Side-chain changes in a minibinder against the sigma factor rfaY

The target was a probable RNA polymerase sigma factor, rfaY, from Planctomycetota, and the sequence used may be just one domain of it. Its site was mostly helical, with hydrophobic patches alongside several arginines and lysines.

Target sequence: MDETARQATRQWTLAQPAVSAFVTSMVRDFGDRDDVLQEVAVAVIESYDSYDPELPFVPWAIGVARNQVNLYMRNRRKDLLVFDDDAIACLAVAIPTVAQQDSAKLDFVTECLGGLENRARRLFELRYQKNMKPAAIAERVDMSANSVAKALQRIRDRVRNCVERKSVEAMS

Starting minibinder, 84 residues: MDEELLEQQKALLEAFENLEEAFAKNPKTESLGEDVGEFAEEVAELIERLLEAGDDEEGIAKIRKEFSSKNFDFLIIIIEGNQQ

Predicted structure:
Amino acid sequence: MDETARQATRQWTLAQPAVSAFVTSMVRDFGDRDDVLQEVAVAVIESYDSYDPELPFVPWAIGVARNQVNLYMRNRRKDLLVFDDDAIACLAVAIPTVAQQDSAKLDFVTECLGGLENRARRLFELRYQKNMKPAAIAERVDMSANSVAKALQRIRDRVRNCVERKSVEAMS
Amino acid sequence: MDEELLEQQKALLEAFENLEEAFAKNPKTESLGEDVGEFAEEVAELIERLLEAGDDEEGIAKIRKEFSSKNFDFLIIIIEGNQQ
């Protein structure tokens, strides 16, 4: 493995959390997400010679990821994509901007969400994966809307505390 | 220091406003657009508080923590998405 390939691998490792967050928000099918992420990793390494090292790497890698997402969209019969082209363009700006300061935390979010069990996992999935507002959730789970809102806040706090704890441990 | 934070948050506010508009145009993302609009309003309020804080280091530290919390909530919403 030559030095250019080693540099590309190092840069990709650092960009991976932001790219993963971007692809995860674009590709709904869980199996397809892993495939697209693998294709992005390959494309980043193979295209590294065309990357201008005087420019920020993460925006360039997000551009590579956007290209791979577009290829995925073109090759699939789309029943339901949640995000349209305008939203994807806006997310390509918003996600790197948000992650720029906390990119390491993106890896911990999935892990910390995996620690949710039982009722907490159910409520979180309804709110954020099924995009239901507390009132609609309340009807489905036989709770008051206020109780759902409070439970969701406690779940977000729990996940945030988990991510903060892991981030501190990783820095030591 | 506070200038770098301010610049970053103004850029984020603009990104949230653009995203809110894009989400609002599509019925599948309308609810997410409302959530993003809430984040935009909260970021705008925090920007005004940051400007009012001046050189108050303790106040700036609190505001920075609040920005981080809002940014985290946004990432949760997007990463977990609205799976159908």

All structures and binding outcomes here were predicted in silico, and none was measured. Each round mutated the best design so far, called the reference, and was compared with it. Residues belong to the binder unless introduced as the target's.

1. With L19A/N82G in place, the binder was predicted to bind far worse. In helix 1, L19 had rested against target C90 and L91, while the loop residue N82 only grazed target V82 and F83. The variant had no reliable pose. Alanine may have left a hydrophobic gap, or glycine may have loosened the end of helix 3.

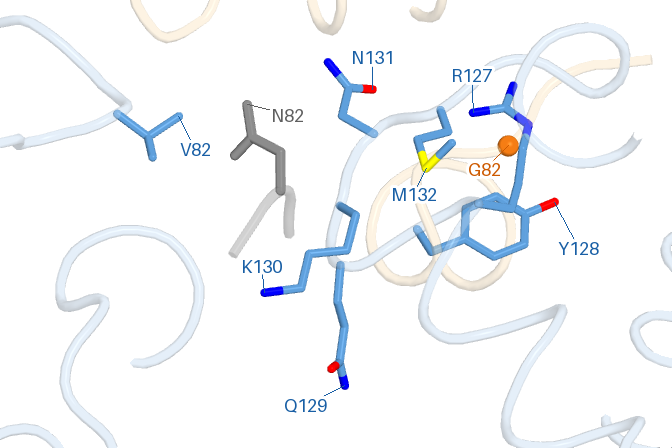
N82G laid onto the reference pose near target V82, Y128 and Q129, with the old side chain gray, the new residue orange and target residues blue. In every panel, a dashed line is a polar contact in that particular model; the description keeps to bonds found in a majority of the models.

2. Following S31V/N82G, the binder was expected to bind far less tightly. S31 in helix 2 had made only glancing contact with target N131 and K133, and the variant could not be placed with confidence. N82G was shared with round 1, which made it a suspect, but it was never tested alone and its sparse contacts explained little.

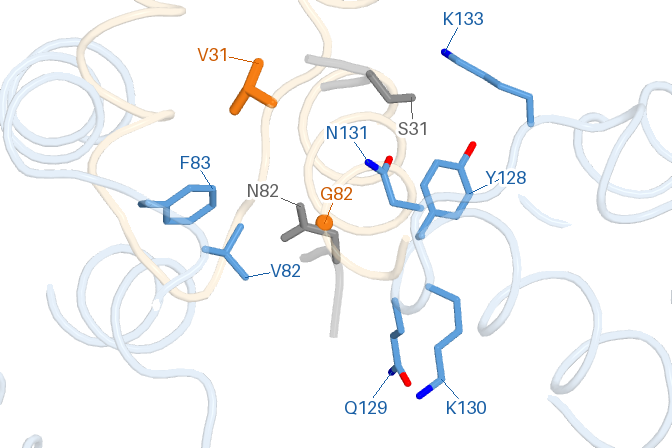
S31V/N82G overlaid on the reference pose, with target V82, F83, N131 and K133.

3. For L19F/L32I, the predicted outcome was a large loss of affinity. L19 had covered target C90 and L91, and L32 in helix 2 had leaned on target F83. No dependable pose emerged. Both replacements were still hydrophobic, so shape was the likelier problem, whether from the bulky ring or from isoleucine's branch near the backbone.

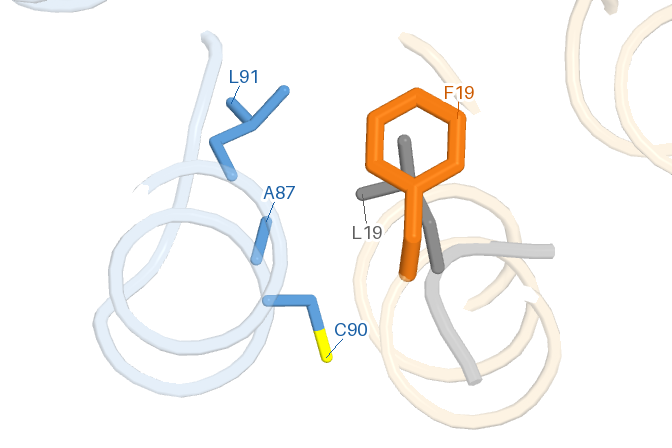
L19F overlaid on the reference pose beside target A87, C90 and L91.

4. With F72L/I78T in place, the binder was modelled as binding better, and it became the reference. In helix 3, L72 kept the phenylalanine's contacts with target R160 and V163 but gave up target V109, while T78 met target L91 as isoleucine had. Elsewhere, L12 gained target A94, L19 gained target A87 and the P27 backbone hydrogen-bonded to target N131, although F16 lost target V98. Smaller side chains may have let the helices settle differently, but neither mutation could be credited alone.

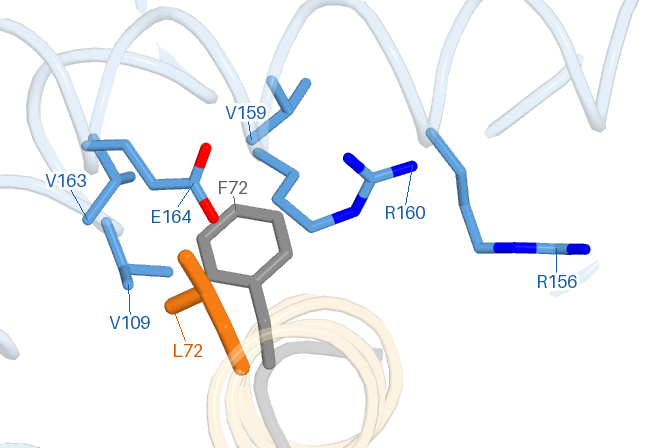
F72L among target V109, R160 and V163.

5. Following E34Y/S69D, predicted binding was far weaker. E34 in helix 2 had formed a salt bridge with target K133, whereas tyrosine merely brushed target N131. In helix 3, S69 had hydrogen-bonded to target R160. In a different pose, D69 made a salt bridge with that arginine, hydrogen-bonded to target Q153 and lay against target R156, but also came close to the negative target D157. That repulsion or the lost lysine pairing may have outweighed the gains.

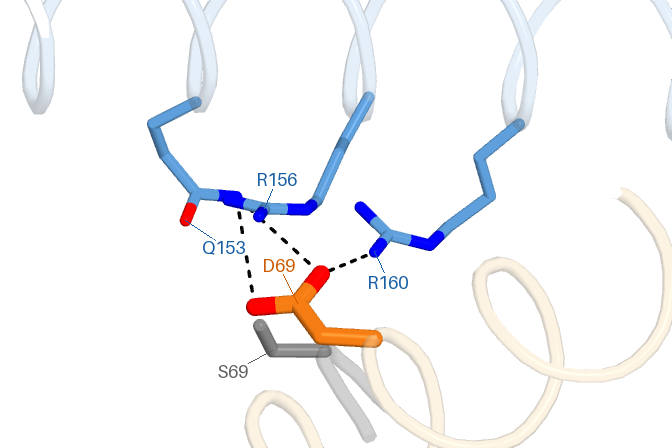
S69D with target Q153, R156 and R160, the old binder laid onto the new pose.

6. For L32F/E34Y, the computed result was a steep drop in affinity. L32 had nestled against target F83 and Y128, and E34 had paired with target K133. The new contacts were unknown because the pose was uncertain. Phenylalanine may have crowded the target's rings, and another setback involving E34Y suggested that the acid mattered.

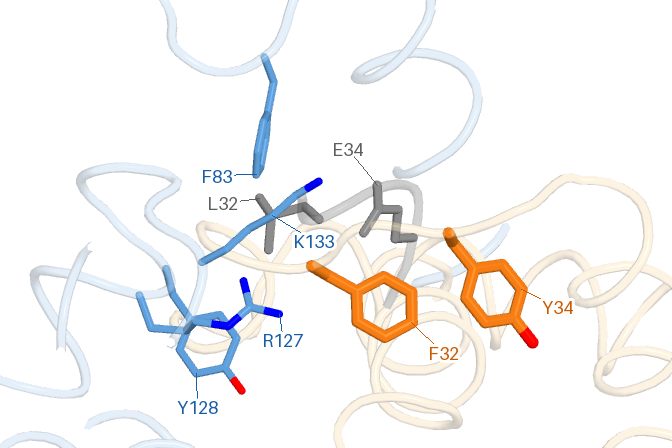
L32F/E34Y on the reference pose, with target F83, Y128 and K133.

7. With S69N/G81A in place, the binder was predicted to bind better, and both helix 3 mutations were carried forward. N69 lay against target R160 without serine's hydrogen bond. G81 had only skimmed its surroundings, whereas alanine's methyl group settled on target F83. Alanine also favors helices more than glycine does, so either effect could have helped. F16 regained target V98, and N26 and K28 hydrogen-bonded to target D84 and the target L81 backbone, respectively, while helix 1 lost some packing on target A87 and A94.

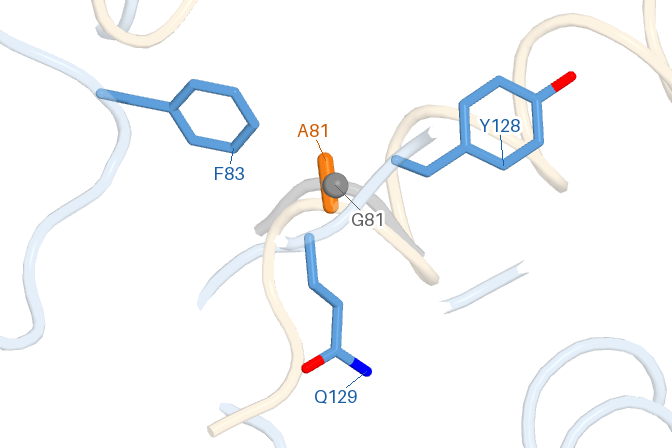
G81A beside target F83, Y128 and Q129.

8. Following I79A/Q83V, the binder was expected to bind less tightly. I79 in helix 3 had packed against target R28, V109 and L113, with a backbone hydrogen bond to that arginine. Alanine scarcely reached target V109 and L113. In the tail, V83 made firmer contact with target Q129 than glutamine had, but N26 and K28 lost their hydrogen bonds to the target. The tail's gain probably could not offset these losses.

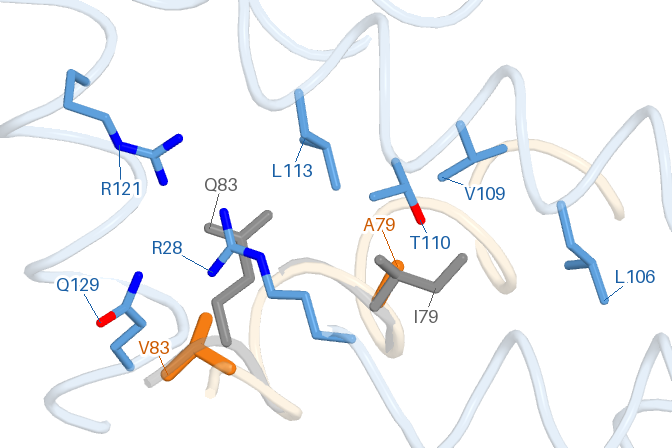
I79A/Q83V with target R28, V109, L113 and Q129.

9. For D73W/E80D, both in helix 3, the prediction was a large loss of affinity. Position 73 traded a salt bridge with target R160 for packing against target R156. E80 had stretched along target L113, F124 and Y128, forming a salt bridge with target R121 and a hydrogen bond with target Q129. Aspartate retained only target F124 and Y128, suggesting that reach mattered even with the charge conserved.

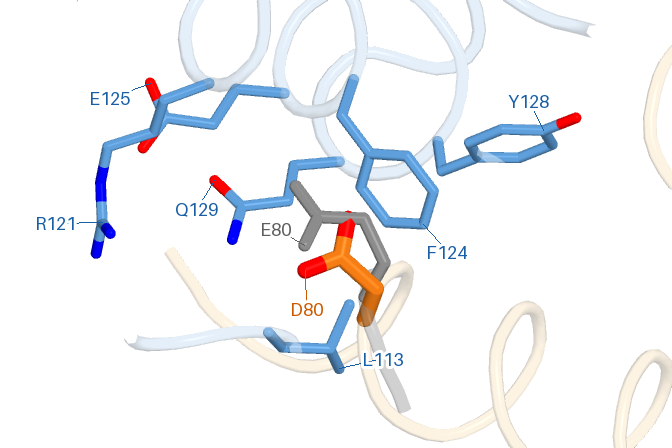
E80D among target L113, R121, F124, Y128 and Q129.

10. With L12V/T78I in place, modelled binding improved, giving a new reference. In helix 1, V12 kept target V98 but lost target T97. T78 had by then been only loosely touching the target, and the restored isoleucine packed against target L91 and I95. Better hydrophobic filling was a plausible reason, despite P27 and S31 losing contact with target N131. This also hinted that I78T had been a passenger in round 4, though no variant isolated it.

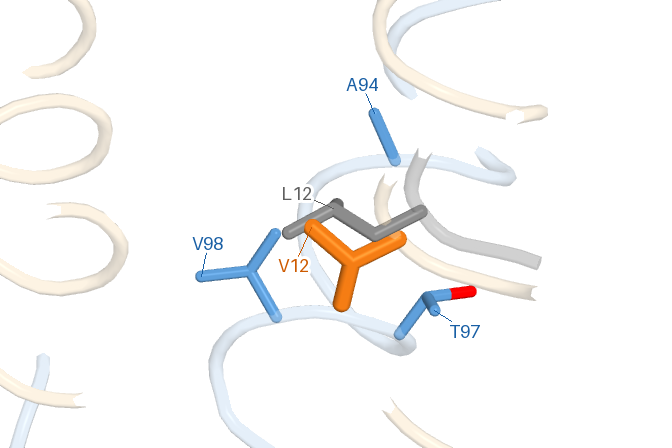
L12V next to target A94, T97 and V98.

11. Following L75V/I76E, the binder was predicted to hold the target far less tightly. In helix 3, L75 had fitted among target V98, A99, K105 and L106, and I76 against target F124, V159 and R160. No trustworthy pose was found. Valine shortened one hydrophobic anchor, and glutamate presumably brought a charge into a largely nonpolar patch, where shedding water is costly.

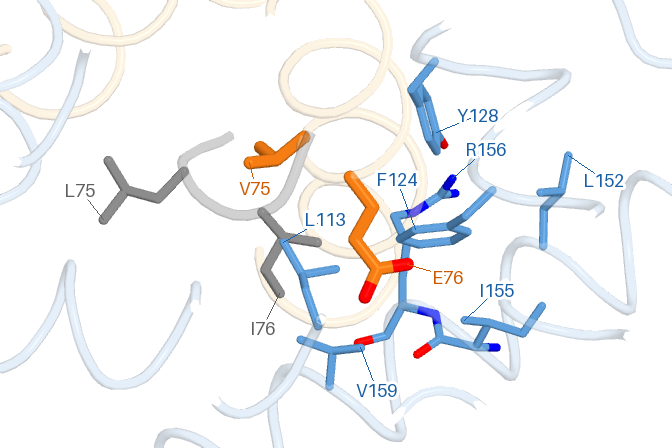
L75V/I76E laid onto the reference pose, with target F124, Y128 and V159.

12. For V12T/D73W, the computed outcome was a loss of affinity. Valine had rested on target V98, while the similarly shaped but polar threonine only grazed target T97 and V98. W73 gave up the salt bridge with target R160 and hardly reached target R156. S31 regained contact with target N131, which apparently did not make up for the poorer match at the mutated positions.

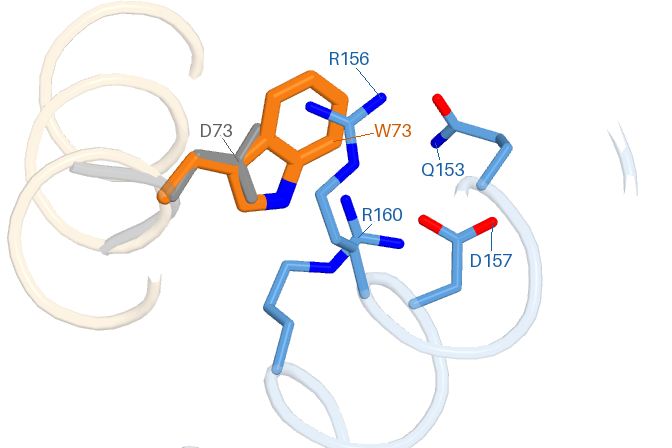
D73W near target R156, D157 and R160.

13. With F74W/I76A in place, the binder was expected to bind far worse. F74 in helix 3 had lain across target A94 and V98, and I76 had contacted target F124, V159 and R160. The variant's placement was unresolved. Tryptophan may have been too large for its space, alanine too small, or both.

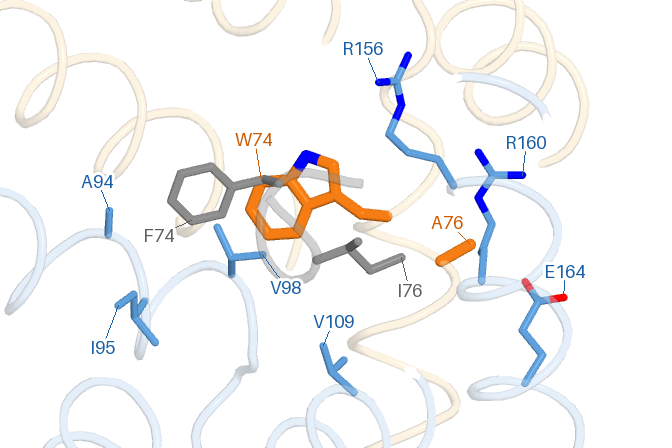
F74W/I76A on the reference pose, with target A94, V98 and R160.

14. Following L75F/I77L, modelled binding was much weaker. L75 had occupied the patch around target V98 and L106, and I77, also in helix 3, had pressed against target Y128. There was no reliable new pose to inspect. As in round 3, keeping the side chains hydrophobic was not enough, which pointed to a need for particular shapes.

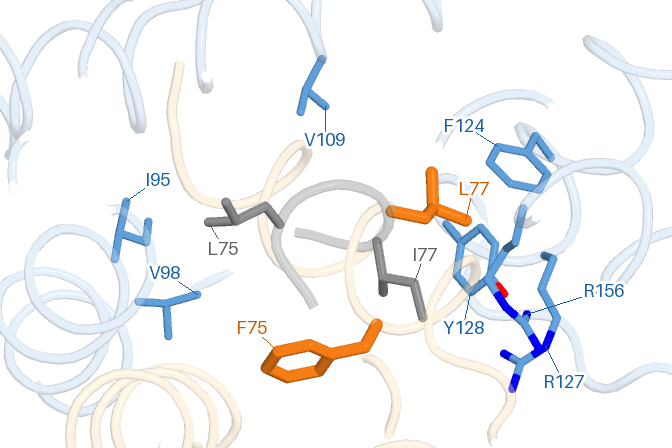
L75F/I77L overlaid on the reference pose, with target V98, V109 and Y128.

15. For D35L/L75V, the predicted outcome was a sharp fall in affinity. D35 in helix 2 had formed a salt bridge with target R127, which leucine could not reproduce. Valine is shorter than leucine and less suited to a helix, so it may have fitted poorly against target V98 and L106. With no convincing pose and L75V never tested alone, the cause stayed open.

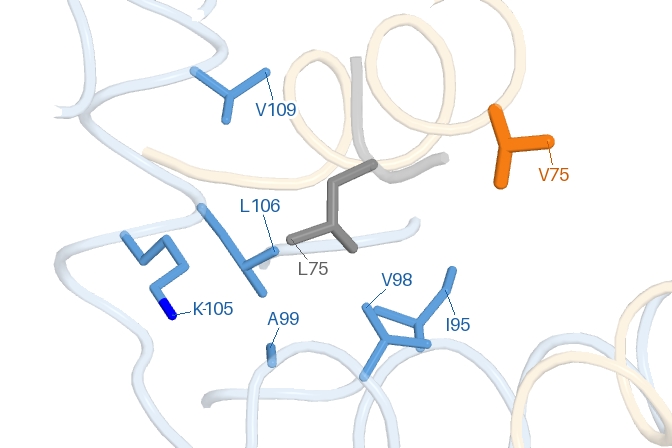
L75V on the reference pose among target V98, A99, K105 and L106.

16. With L19R/L72F in place, the binder was computed to bind far worse. R19 left leucine's patch on target C90 and L91 for a salt bridge with target D86. F72 kept target R160 and V163 and exchanged target K105 for target V98 and V109. The pose shifted, pulling V12 and F16 off target V98 and A15 off target A94. New contacts, including F16 with target V93, seemingly did not compensate for the disturbance to helix 1.

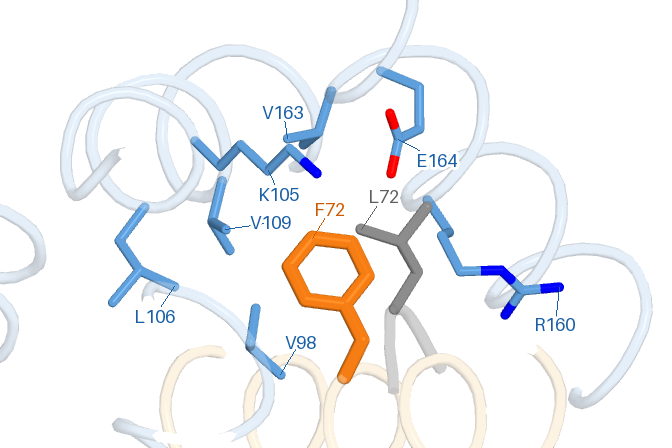
L72F with target V98, K105, V109, R160 and V163.

17. Following E34T/I77W, the binder was predicted to bind far less tightly. T34 lost the salt bridge with target K133 and found no lasting partner. W77 still met target Y128, but the pose moved. D73 gained a salt bridge with target R156, while K65 lost its pairing with target E164, and K28 and S31 lost hydrogen bonds. Either the missing acid or tryptophan's bulk could have been responsible.

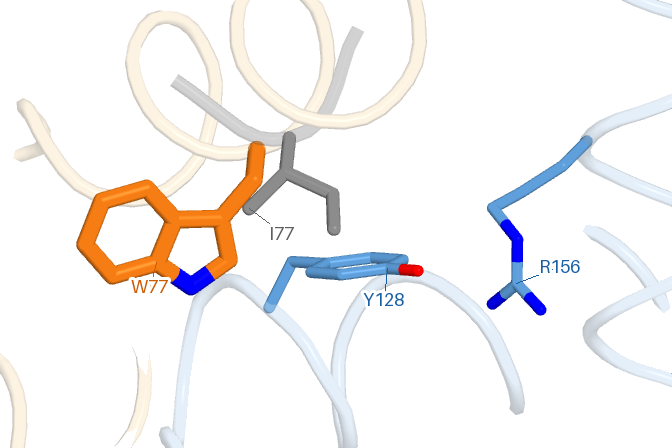
I77W beside target Y128 and R156.

18. For I76E/N82S, the expected result was a large loss of affinity. I76 had sat against target F124, V159 and R160. In this reference, N82 hydrogen-bonded to the backbone of target M26 and packed against target M26 and F83. The variant could not be positioned reliably. Burying a charge was again a likely penalty, and serine may have been too short to replace asparagine.

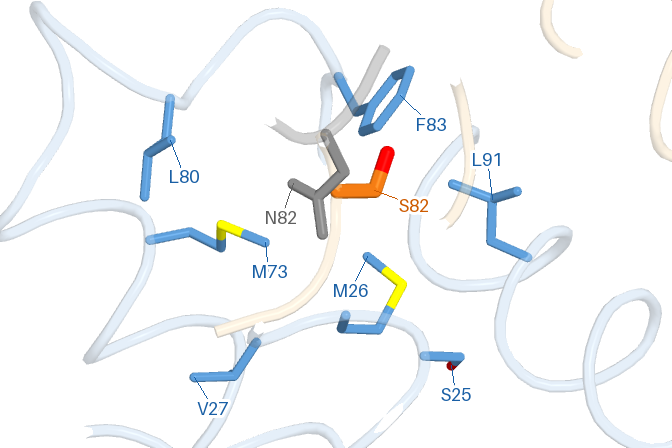
N82S laid onto the reference pose near target S25, M26 and F83.

The best design overall came from round 10. It carried L12V/S69N/F72L/G81A, with isoleucine restored at 78, and was predicted to bind far better than the start, through a confidently modelled interface.

Final sequence: MDEELLEQQKAVLEAFENLEEAFAKNPKTESLGEDVGEFAEEVAELIERLLEAGDDEEGIAKIRKEFSNKNLDFLIIIIEANQQ

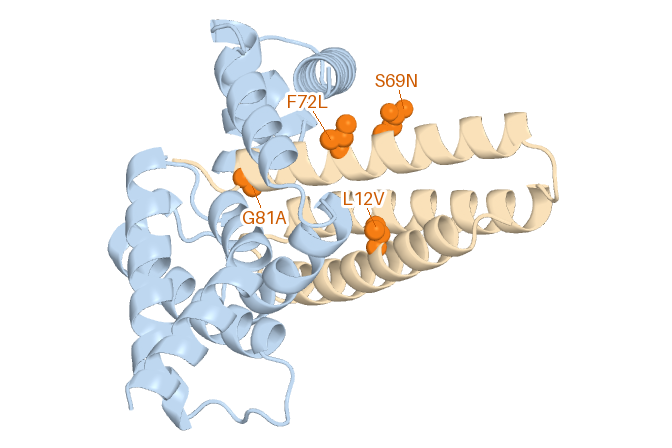
The final complex, with the target pale blue, the binder pale orange and side chains that differ from the start as orange spheres.

The predictions favored a binder built around a closely fitting, hydrophobic helix 3. That meant leucine at 72 against target V163, F74 and L75 around target V98, and isoleucines at 76 to 79 against target F124, Y128, L91 and L113, respectively. A81 offered a small, helix-friendly side chain. From the other helices, V12 and F16 covered target V98, L19 covered target C90 and L91, and F23 and L32 met target F83.

Around that core, the favored designs kept acids at 34, 35 and 73 facing target K133, R127 and R160, a glutamate at 80 long enough to reach target Q129, and, in the best design, asparagines at 69 and 82. Since mutations came in pairs, each positional preference remained an inference. Taken together, the predictions argued against removing those salt bridges, putting a charge at 19 or 76, shortening 76, 79, 80 or 82, resizing 19 or 75, and adding bulk at 32, 74 or 77.